Engineer: How does an antibody grip a helical surface crowded with glutamates, whose charges are costly to take out of water? That is the problem at this site on archaeal Ribonuclease M5.

The target, possibly one domain of the protein: MDYEQTLEELEEVLTELREENKTVPIIVEGDKDIAALRKLEMPGEIIRFNKGRSVPDFCDIIAQKHKNIILLTDWDWRGNRLCLSIKKHLENYVNCNLKYREVFTKRSICRTVEGLPSWIETLKNKIHPE

The starting Fv: VH: QVQLVQSGAEVKKPGASVKVSCKASGYTIKYHRSNWMRQAPGQGLEWMGWINGFFQLTKYADKFQGRVTFTLDTSISTAYMELSRLRSDDTAVYYCARFERYVNKNDDYWGQGTLVTVSS VL: DVVMTQSPLSLPVTLGQPASISCRSSQSLLNSDGNTFLHWYLQKPGQSPQLLIYKVSNRASGVPDRFSGSGSGTDFTLKISRVEAEDVGVYYCMQSTHKPNTFGQGTKLEIK

Structure prediction before any mutation:
């Protein structure tokens, strides 16, 4: 893994995510994911998947309020399943942007949104002190 | 309305240093790369590197490594480029710019350029 | 570094006629995400560069539809369907797929 190139790609993607999030909500799995995105200074709406609702019921609420969303469920086994399920329920009603999740999947050792801030610090430390 | 305004032209002798400022308005400078390019008289554009304040990252083109320093002062929304040990072939117009991959429709923003002349 | 080679370097054109500028890269500009980060700029006399085309074929805001971009991999083309007096200047391609970002050497478009 080229650590410098990886950090630069993550920086570019996070910059783009921050701009889009000004008007487009991000969907995550849990409160720790929200906290991680706020640590990365995401400015806009972040919506946590409510474990007390079925995926169809959650998606109906999303479709009533939003025409565009950013899907950022974790890229572990459980998060992959949730991402696919949400996308399937919403794909004919809501534009689901998975681009950022795809980059994080390829460029992160961590498997969760919660882990992104720590992964970025790890990358900085591997490049510095060189 | 995003705007980048650079400091005025400078005349320097070989061996000196120059510091060019780039004041940003209409956005929060720390969240975006501030790119630096230069253009020697009658020549094409040359990328020098960038700085991002939020990640505290800098990237310098290999040609300038060791001679150029990028800094930010986010309190006055200003990026700086300092080039040391100037040579006559450093005579150029220096530009700051903001590029965005998701920015479309008139979304690159360039400063007006700063002429730096290096002569004995 | 990825070398960007433009052709021609000087392009005299009669008003109202088409113009075409070629840009070739030393490496493929196709990114792993499927995007090709090849952009075109116009620098009018005495001005800073302005974005014309981003990601091969997308016109930037306010750019007339007589400008079009095409290409893939290592070969790209900017076309102007009917050249106007305001199109005079130097045209640059720039790639941002690979670091460092690199520019072509420029094509000076002039009216005959």
């Amino acid at each position: 893994m080229d650590y410098e190139q990886t950090l630069e790609e993550l920086e570019e993607v996070l910059t783009e995510l921050r701009e889009e999030n000004k008007t487009v909500p991000i969907i995550v799995e849990g409160d720790k994911d929200i906290a991680a995105l706020r640590k990365l200074e995401m400015p806009g709406e972040i919506i946590r998947f409510n474990k007390g609702r079925s995926v169809p019921d959650f998606c109906d609420i999303i479709a009533q309020k939003h025409k565009n969303i950013i899907l950022l469920t974790d890229w572990d086994w459980r998060g992959n399943r949730l991402c696919l399920s949400i996308k399937k329920h919403l794909e004919n009603y809501v534009n689901c942007n998975l681009k950022y999740r795809e980059v994080f999947t390829k460029r992160s050792i961590c498997r969760t949104v919660e882990g992104l801030p720590s992964w970025i610090e790890t990358l900085k430390n591997k490049i510095h002190p060189e | 309305q995003v705007q980048l305004v650079q400091s005025g032209a400078e005349v320097k002798k070989p061996g000196a240093s120059v510091k060019v400022s780039c004041k940003a308005s209409g956005y929060t400078i720390k969240y975006h790369r501030s790119n630096w390019m230069r253009q020697a008289p009658g020549q094409g554009l040359e990328w020098m590197g960038w700085i991002n304040g939020f990640f505290q990252l800098t990237k310098y083109a290999d040609k300038f490594q060791g001679r150029v320093t990028f800094t930010l002062d986010t309190s006055i929304s200003t990026a700086y480029m300092e080039l040391s040990r100037l040579r006559s072939d450093d005579t150029a117009v220096y530009y700051c710019a903001r590029f965005e991959r998701y920015v479309n429709k008139n979304d690159d923003y360039w400063g007006q350029g700063t002429l730096v002349t290096v002569s004995s | 570094d990825v070398v960007m080679t433009q052709s021609p370097l000087s392009l005299p054109v009669t008003l109202g006629q088409p113009a075409s500028i070629s840009c070739r890269s030393s490496q493929s500009l196709l990114n792993s995400d499927g995007n090709t980060f090849l952009h075109w700029y116009l620098q009018k006399p005495g001005q800073s560069p302005q974005l014309l085309i981003y990601k091969v074929s997308n016109r930037a805001s306010g750019v007339p539809d007589r400008f079009s971009g095409s290409g893939s991999g290592t070969d790209f083309t900017l076309k102007i369907s009917r050249v106007e007096a305001e199109d005079v200047g130097v045209y640059y391609c720039m790639q941002s797929t690979h670091k460092p970002n690199t520019f072509g050497q420029g094509t000076k478009l002039e009216i005959k």

Analyst: Those carboxylates need hydrogen bonds or positive partners. At the start, VH Arg33 pairs with target Glu11 and Glu12, VH Lys59 with target Glu4 and Glu8, and VH Lys30 with target Glu41. Numbering is sequential along each chain. All structures and effects here are computed predictions, unverified by measurement. Each mutant is compared with the template, the best design so far.

Engineer: Would VH tyrosine 31 to asparagine with VH asparagine 52 to lysine bind better or worse?

Analyst: Far worse, by prediction. In CDR-H1, Tyr31 rests against target Arg18 and hydrogen-bonds to target Glu41; in CDR-H2, Asn52 hydrogen-bonds to target Glu11. The mutant has no reliable placement, so neither mutation can be singled out.

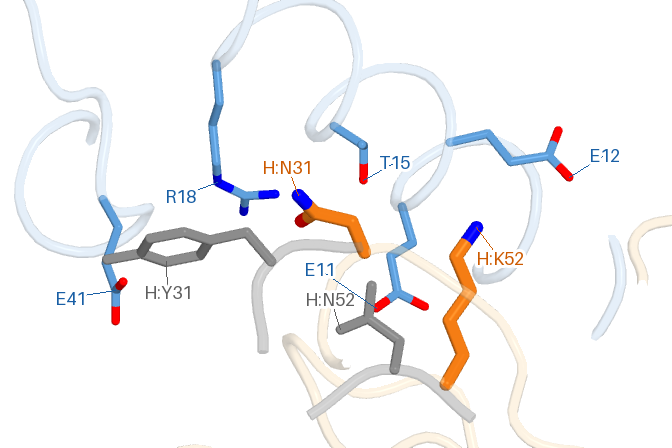
VH tyrosine 31 to asparagine and asparagine 52 to lysine, with old side chains gray, new ones orange, and target residues including Glu11, Arg18 and Glu41 blue. In every panel, a dashed line is a polar contact in that particular model; the text goes by what most predictions agree on, which may be fewer bonds.

Engineer: Would VH glutamine 56 to glutamate with VH arginine 101 to leucine mature affinity?

Analyst: Yes, predicted affinity improves, and this becomes the template. In CDR-H3, Arg101's salt bridge to target Glu12 gives way to a backbone hydrogen bond, while position 56 has no stable contact either way. The Fv shifts: VH Arg33 gains a salt bridge to target Glu8, VH Trp50 bonds to target Glu4, and VH His32 leaves target Glu19. The new seating may repay the lost ion pair.

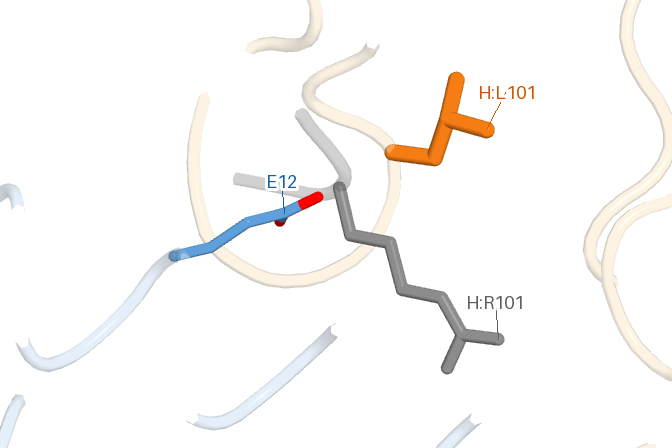
VH arginine 101 to leucine beside target Glu12, with the old binder laid onto the new pose.

Engineer: Any binding benefit from VH tyrosine 31 to arginine with VH glutamate 100 to aspartate?

Analyst: None; it is a large predicted liability, with no trustworthy pose. Arginine replaces a ring lying against target Arg18 and may be repelled there. Aspartate keeps the negative charge that CDR-H3 holds near target Glu16.

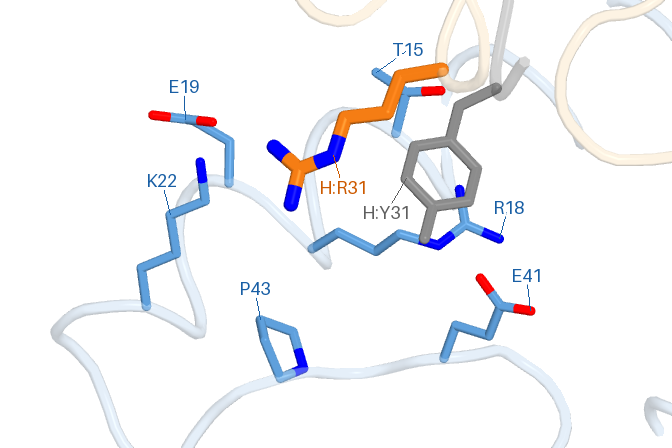
VH tyrosine 31 to arginine, laid onto the earlier pose near target Thr15, Arg18 and Glu41.

Engineer: Would VH tyrosine 102 to valine with VL serine 96 to histidine bind better or worse?

Analyst: Neither; predicted binding is about the same, so the template stays. In CDR-H3, Tyr102 lies across target Gln5, Glu8, Glu9 and Glu12, whereas valine keeps only the Glu9 packing and the backbone bond to Glu12. In CDR-L3, Ser96 merely grazes target Gln5, but histidine bonds to both Gln5 and Glu8, perhaps compensating.

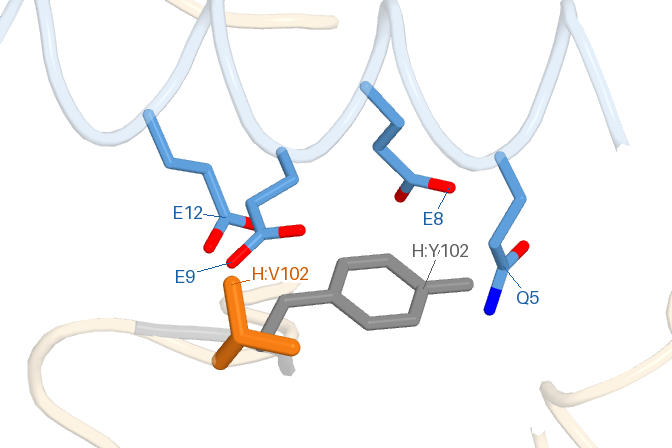
VH tyrosine 102 to valine, with target Gln5, Glu8, Glu9 and Glu12.

Engineer: Is VH tyrosine 102 to arginine with VL lysine 99 to tyrosine affinity-maturing?

Analyst: No, it erodes predicted affinity. Arg102 gains a salt bridge to target Glu8 but covers less helix. In CDR-L3, Tyr99 offers Glu8 a hydrogen bond in place of lysine's salt bridge, and both it and VH Trp50 let go of target Glu4. The new ion pair apparently cannot cover those losses.

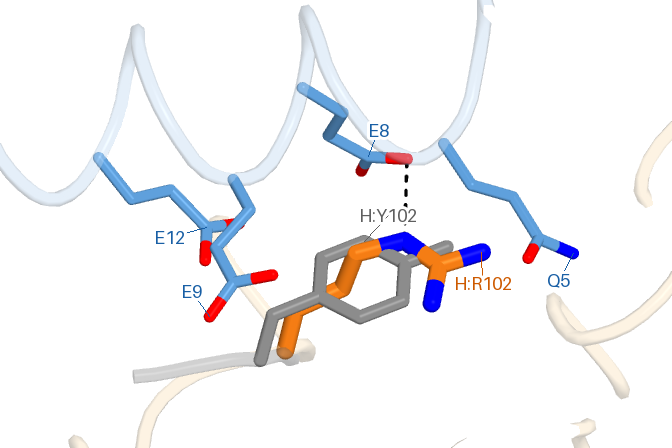
VH tyrosine 102 to arginine, with target Gln5, Glu8, Glu9 and Glu12.

Engineer: Any benefit from VH asparagine 52 to histidine with VL asparagine 35 to arginine?

Analyst: Yes, a predicted benefit, and both enter the template. His52 still leans on target Glu11, without asparagine's hydrogen bond. In CDR-L1, Asn35 has no lasting contact, while the longer arginine forms a salt bridge with target Glu9, despite nearby target Arg107. That bridge plausibly helps, though the two mutations are not separated.

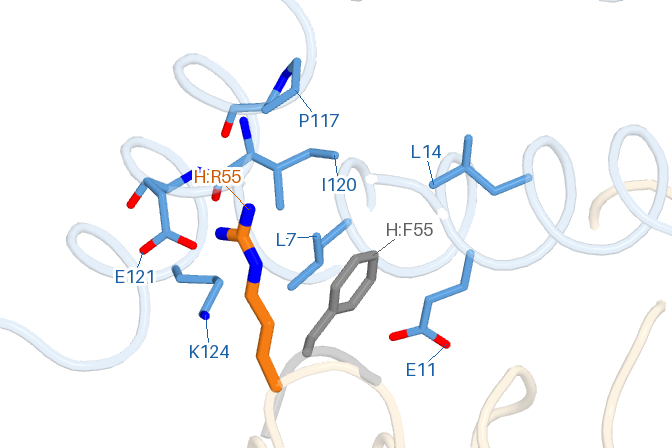
VH phenylalanine 55 to arginine, laid onto the earlier pose near target Leu7, Ile120 and Lys124.

Engineer: One mutant comes just before that pair, on the previous template. Any benefit from VH phenylalanine 55 to arginine with VH leucine 101 to tyrosine?

Analyst: None; predicted binding is far worse, with no dependable pose. In CDR-H2, Phe55 sits against target Leu7, Leu14 and Ile120, a greasy patch likely to disfavor charge, although added bulk at position 101 could also matter. Neither is kept, so the template going forward is the one with VH His52 and VL Arg35.

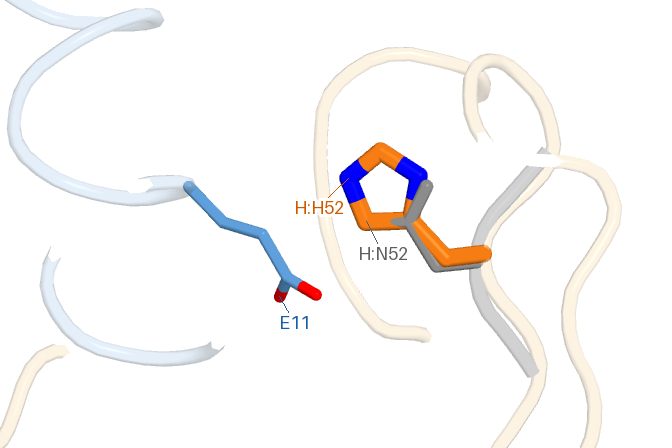
VH asparagine 52 to histidine beside target Glu11.

Engineer: Would VH valine 103 to isoleucine with VL lysine 99 to glutamate mature affinity?

Analyst: No, modelled affinity falls. Ile103 in CDR-H3 keeps the backbone bond to target Glu12 and trades packing on target Val13 for Glu9. Glu99 replaces a salt bridge with a negative charge beside target Glu4 and Glu8, and VH Arg33 and Trp50 both lose Glu4. Repulsion is the likely cost.

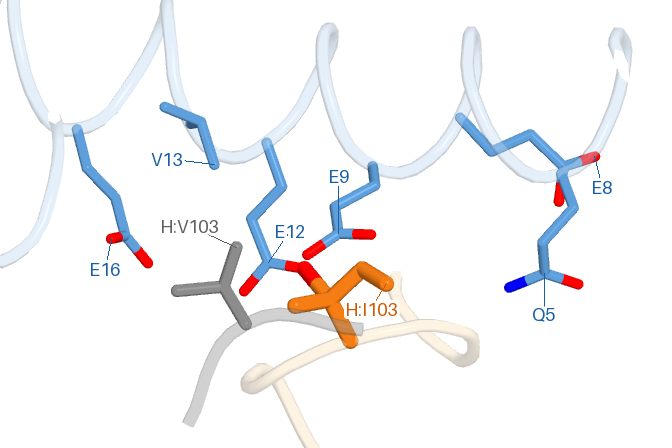
VH valine 103 to isoleucine, with target Glu9, Glu12 and Val13.

Engineer: Any benefit from VH valine 103 to leucine with VL arginine 35 to lysine?

Analyst: No benefit and no harm are predicted, and neither is kept. Leucine extends valine's packing to target Glu16, while lysine loses arginine's bridge to target Glu9 along with its closeness to target Arg107. Gains and losses may cancel.

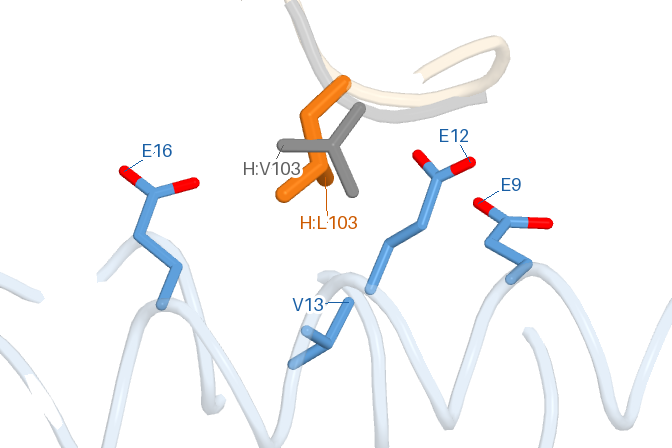
VH valine 103 to leucine, with target Glu12, Val13 and Glu16.

Engineer: Would VH histidine 52 to aspartate with VH glutamate 100 to asparagine bind better or worse?

Analyst: Far worse in the model, which finds no convincing complex. Aspartate puts an acid where histidine touches target Glu11, suggesting repulsion. Glu100 only brushes target Glu12, so its contacts explain little.

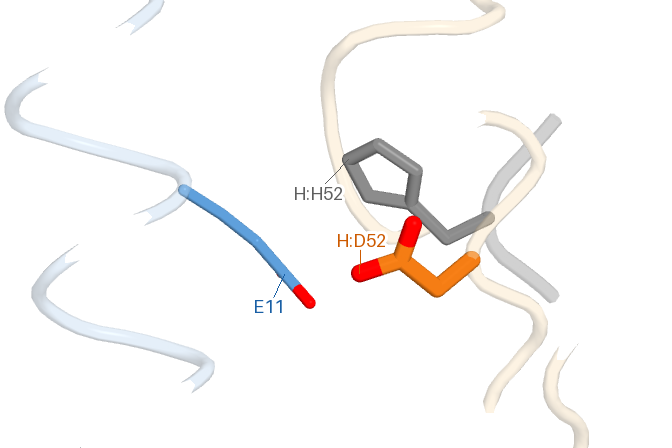
VH histidine 52 to aspartate, laid onto the earlier pose beside target Glu11.

Engineer: Does VH tyrosine 31 to histidine with VH glutamate 100 to lysine mature affinity?

Analyst: No, predicted affinity stays flat, and the template stands. Histidine preserves tyrosine's hydrogen bonds to target Thr15 and Glu41 and its contact with target Arg18. Lys100 adds a salt bridge to target Glu16, perhaps offset by the smaller ring's lost packing against Glu41.

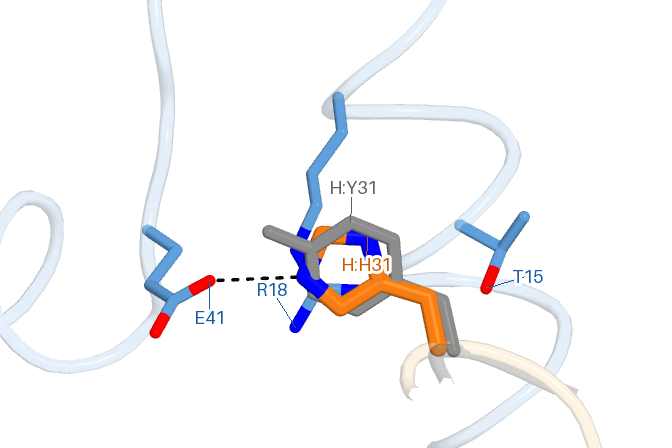
VH tyrosine 31 to histidine, with target Thr15, Arg18 and Glu41.

Engineer: Any benefit from VH glutamate 100 to proline with VL lysine 99 to tyrosine?

Analyst: None; it is a predicted liability. Proline makes no stable contact, and Tyr99 touches target Glu4 but lacks the bridge to target Glu8. VH Arg33 also loses its bridge to Glu4, so this acidic end of the helix seems less well matched.

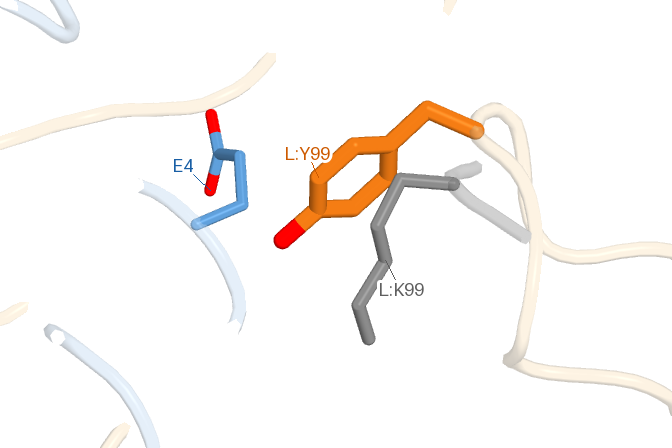
VL lysine 99 to tyrosine near target Glu4, with the old binder laid onto the new pose.

Engineer: Is VH tyrosine 102 to threonine with VL lysine 99 to tyrosine better or worse?

Analyst: Worse than the template, by prediction. Threonine hydrogen-bonds to target Glu12 but gives up the ring's broad coverage. Tyr99 only skims target Glu4 and Glu8, and VH Arg33 and Trp50 lose Glu4. Both packing and charge pairing probably suffer.

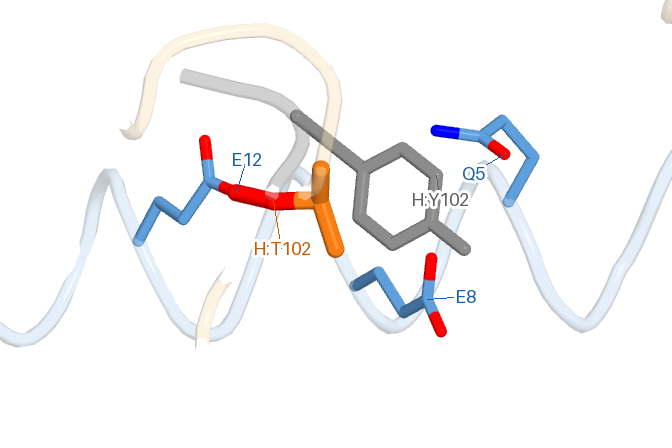
VH tyrosine 102 to threonine near target Gln5, Glu8 and Glu12, with the old binder laid onto the new pose.

Engineer: Would VH tyrosine 31 to asparagine with VH histidine 52 to arginine mature affinity?

Analyst: No, predicted affinity drops sharply, and no pose is reliable. The rings against target Arg18 and Glu11 both go. Arginine might seem suited to Glu11, but without a structure, a poor fit there cannot be told apart from the loss of Tyr31.

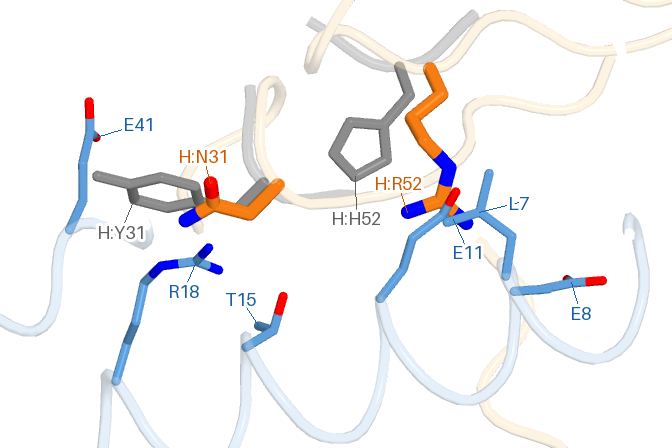
VH tyrosine 31 to asparagine and histidine 52 to arginine, laid onto the earlier pose near target Glu11, Arg18 and Glu41.

Engineer: Any benefit from VH phenylalanine 55 to valine with VL asparagine 31 to aspartate?

Analyst: Yes, a predicted benefit, making this the template. Valine keeps the contact with target Glu11 and the backbone bond to target Lys124, but no longer reaches target Leu7 or Ile120. In CDR-L1, Asp31 loses asparagine's hydrogen bond to target Gln5. Contacts are only lost, so they do not explain the gain.

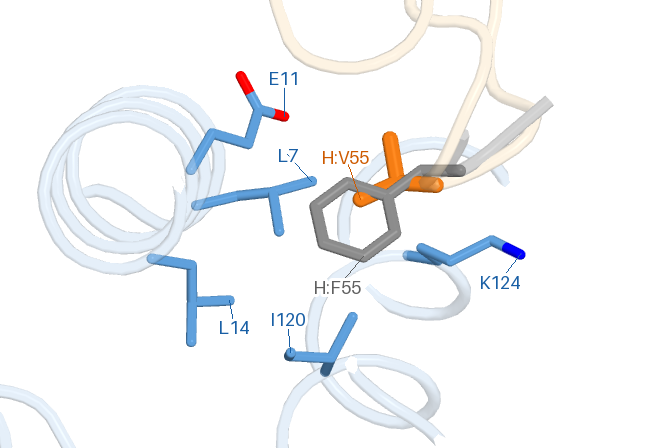
VH phenylalanine 55 to valine, with target Leu7, Glu11, Ile120 and Lys124.

Engineer: On this template, would VH tyrosine 102 to arginine with VL lysine 99 to tyrosine bind better or worse?

Analyst: Worse again, by prediction. Arg102 bridges to target Glu8 as position 99 stops doing so, but packing against target Glu9 and Glu12 goes, and VH Trp50 leaves target Glu4. Where the positive charge sits appears to matter.

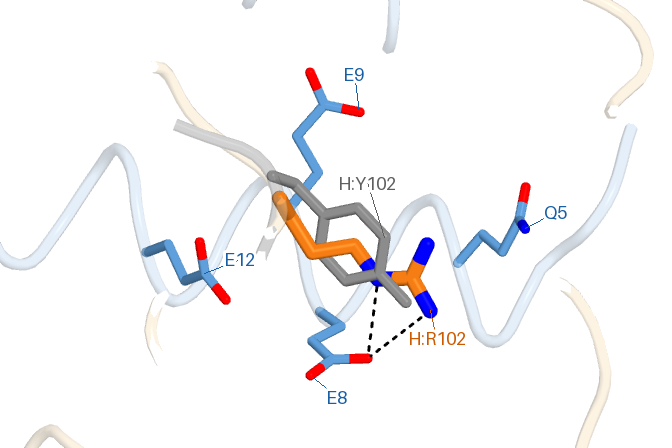
VH tyrosine 102 to arginine, with target Gln5, Glu8, Glu9 and Glu12.

Engineer: Is VH valine 103 to leucine with VL lysine 99 to valine affinity-maturing?

Analyst: No, it erodes computed affinity. Leu103 keeps its packing but loses the backbone bond to target Glu12. Val99 touches target Glu4 yet cannot pair with target Glu8, and VH Arg33 and Trp50 lose Glu4. Since Leu103 also occurs in a neutral mutant, the missing lysine is the likelier cause.

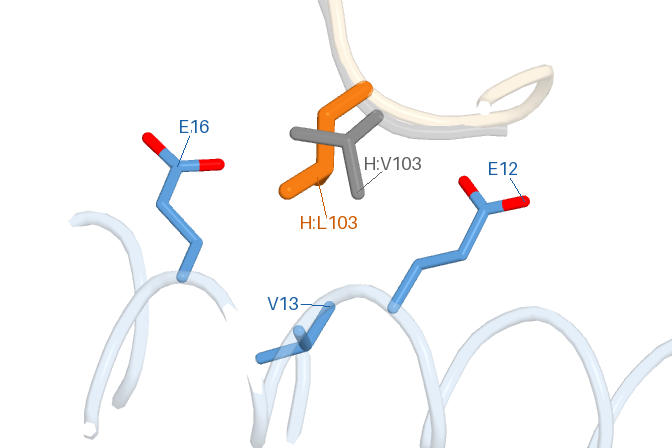
VH valine 103 to leucine, with target Glu12, Val13 and Glu16.

Engineer: Which design is best overall?

Analyst: The one carrying VH His52, Val55, Glu56 and Leu101 with VL Asp31 and Arg35. It is predicted to bind far better than the start, with a confidently modelled interface.

Its sequence: VH: QVQLVQSGAEVKKPGASVKVSCKASGYTIKYHRSNWMRQAPGQGLEWMGWIHGFVELTKYADKFQGRVTFTLDTSISTAYMELSRLRSDDTAVYYCARFELYVNKNDDYWGQGTLVTVSS VL: DVVMTQSPLSLPVTLGQPASISCRSSQSLLDSDGRTFLHWYLQKPGQSPQLLIYKVSNRASGVPDRFSGSGSGTDFTLKISRVEAEDVGVYYCMQSTHKPNTFGQGTKLEIK

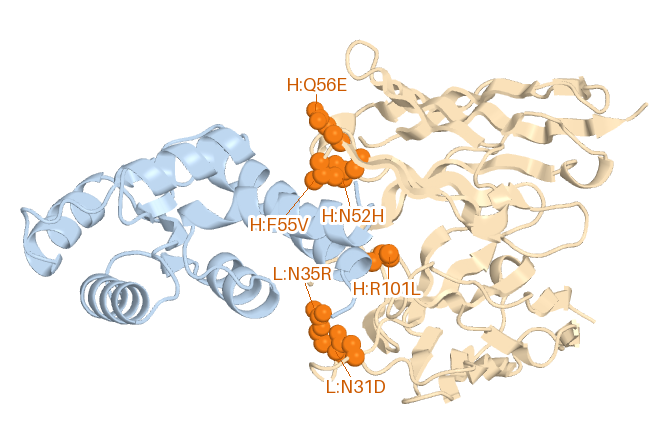
The final complex, with the target pale blue, the binder pale orange and side chains that differ from the start as orange spheres.

Engineer: What does this target want from a binder?

Analyst: The predictions favor well-placed positive side chains: VH Arg33 at target Glu4, Glu8 and Glu11, VH Lys59 at Glu4, VH Lys30 at Glu41, VL Arg35 at Glu9 and VL Lys99 at Glu8. Every mutant lacking that last lysine fares worse. Charge alone is not enough, since an improved mutant gives up VH Arg101.

They also favor rings at VH 31, against target Arg18 and Glu41, at VH 50, against Glu4, and at VH 102, along the helix, with backbone hydrogen bonds linking CDR-H3 to target Glu12. VH 55 can be small and nonpolar. They disfavor acids at VH 52 or VL 99, lysine or arginine at VH 52, arginine at VH 55, and loss of the ring at VH 31. Because the mutations come in pairs, each of these preferences remains an inference.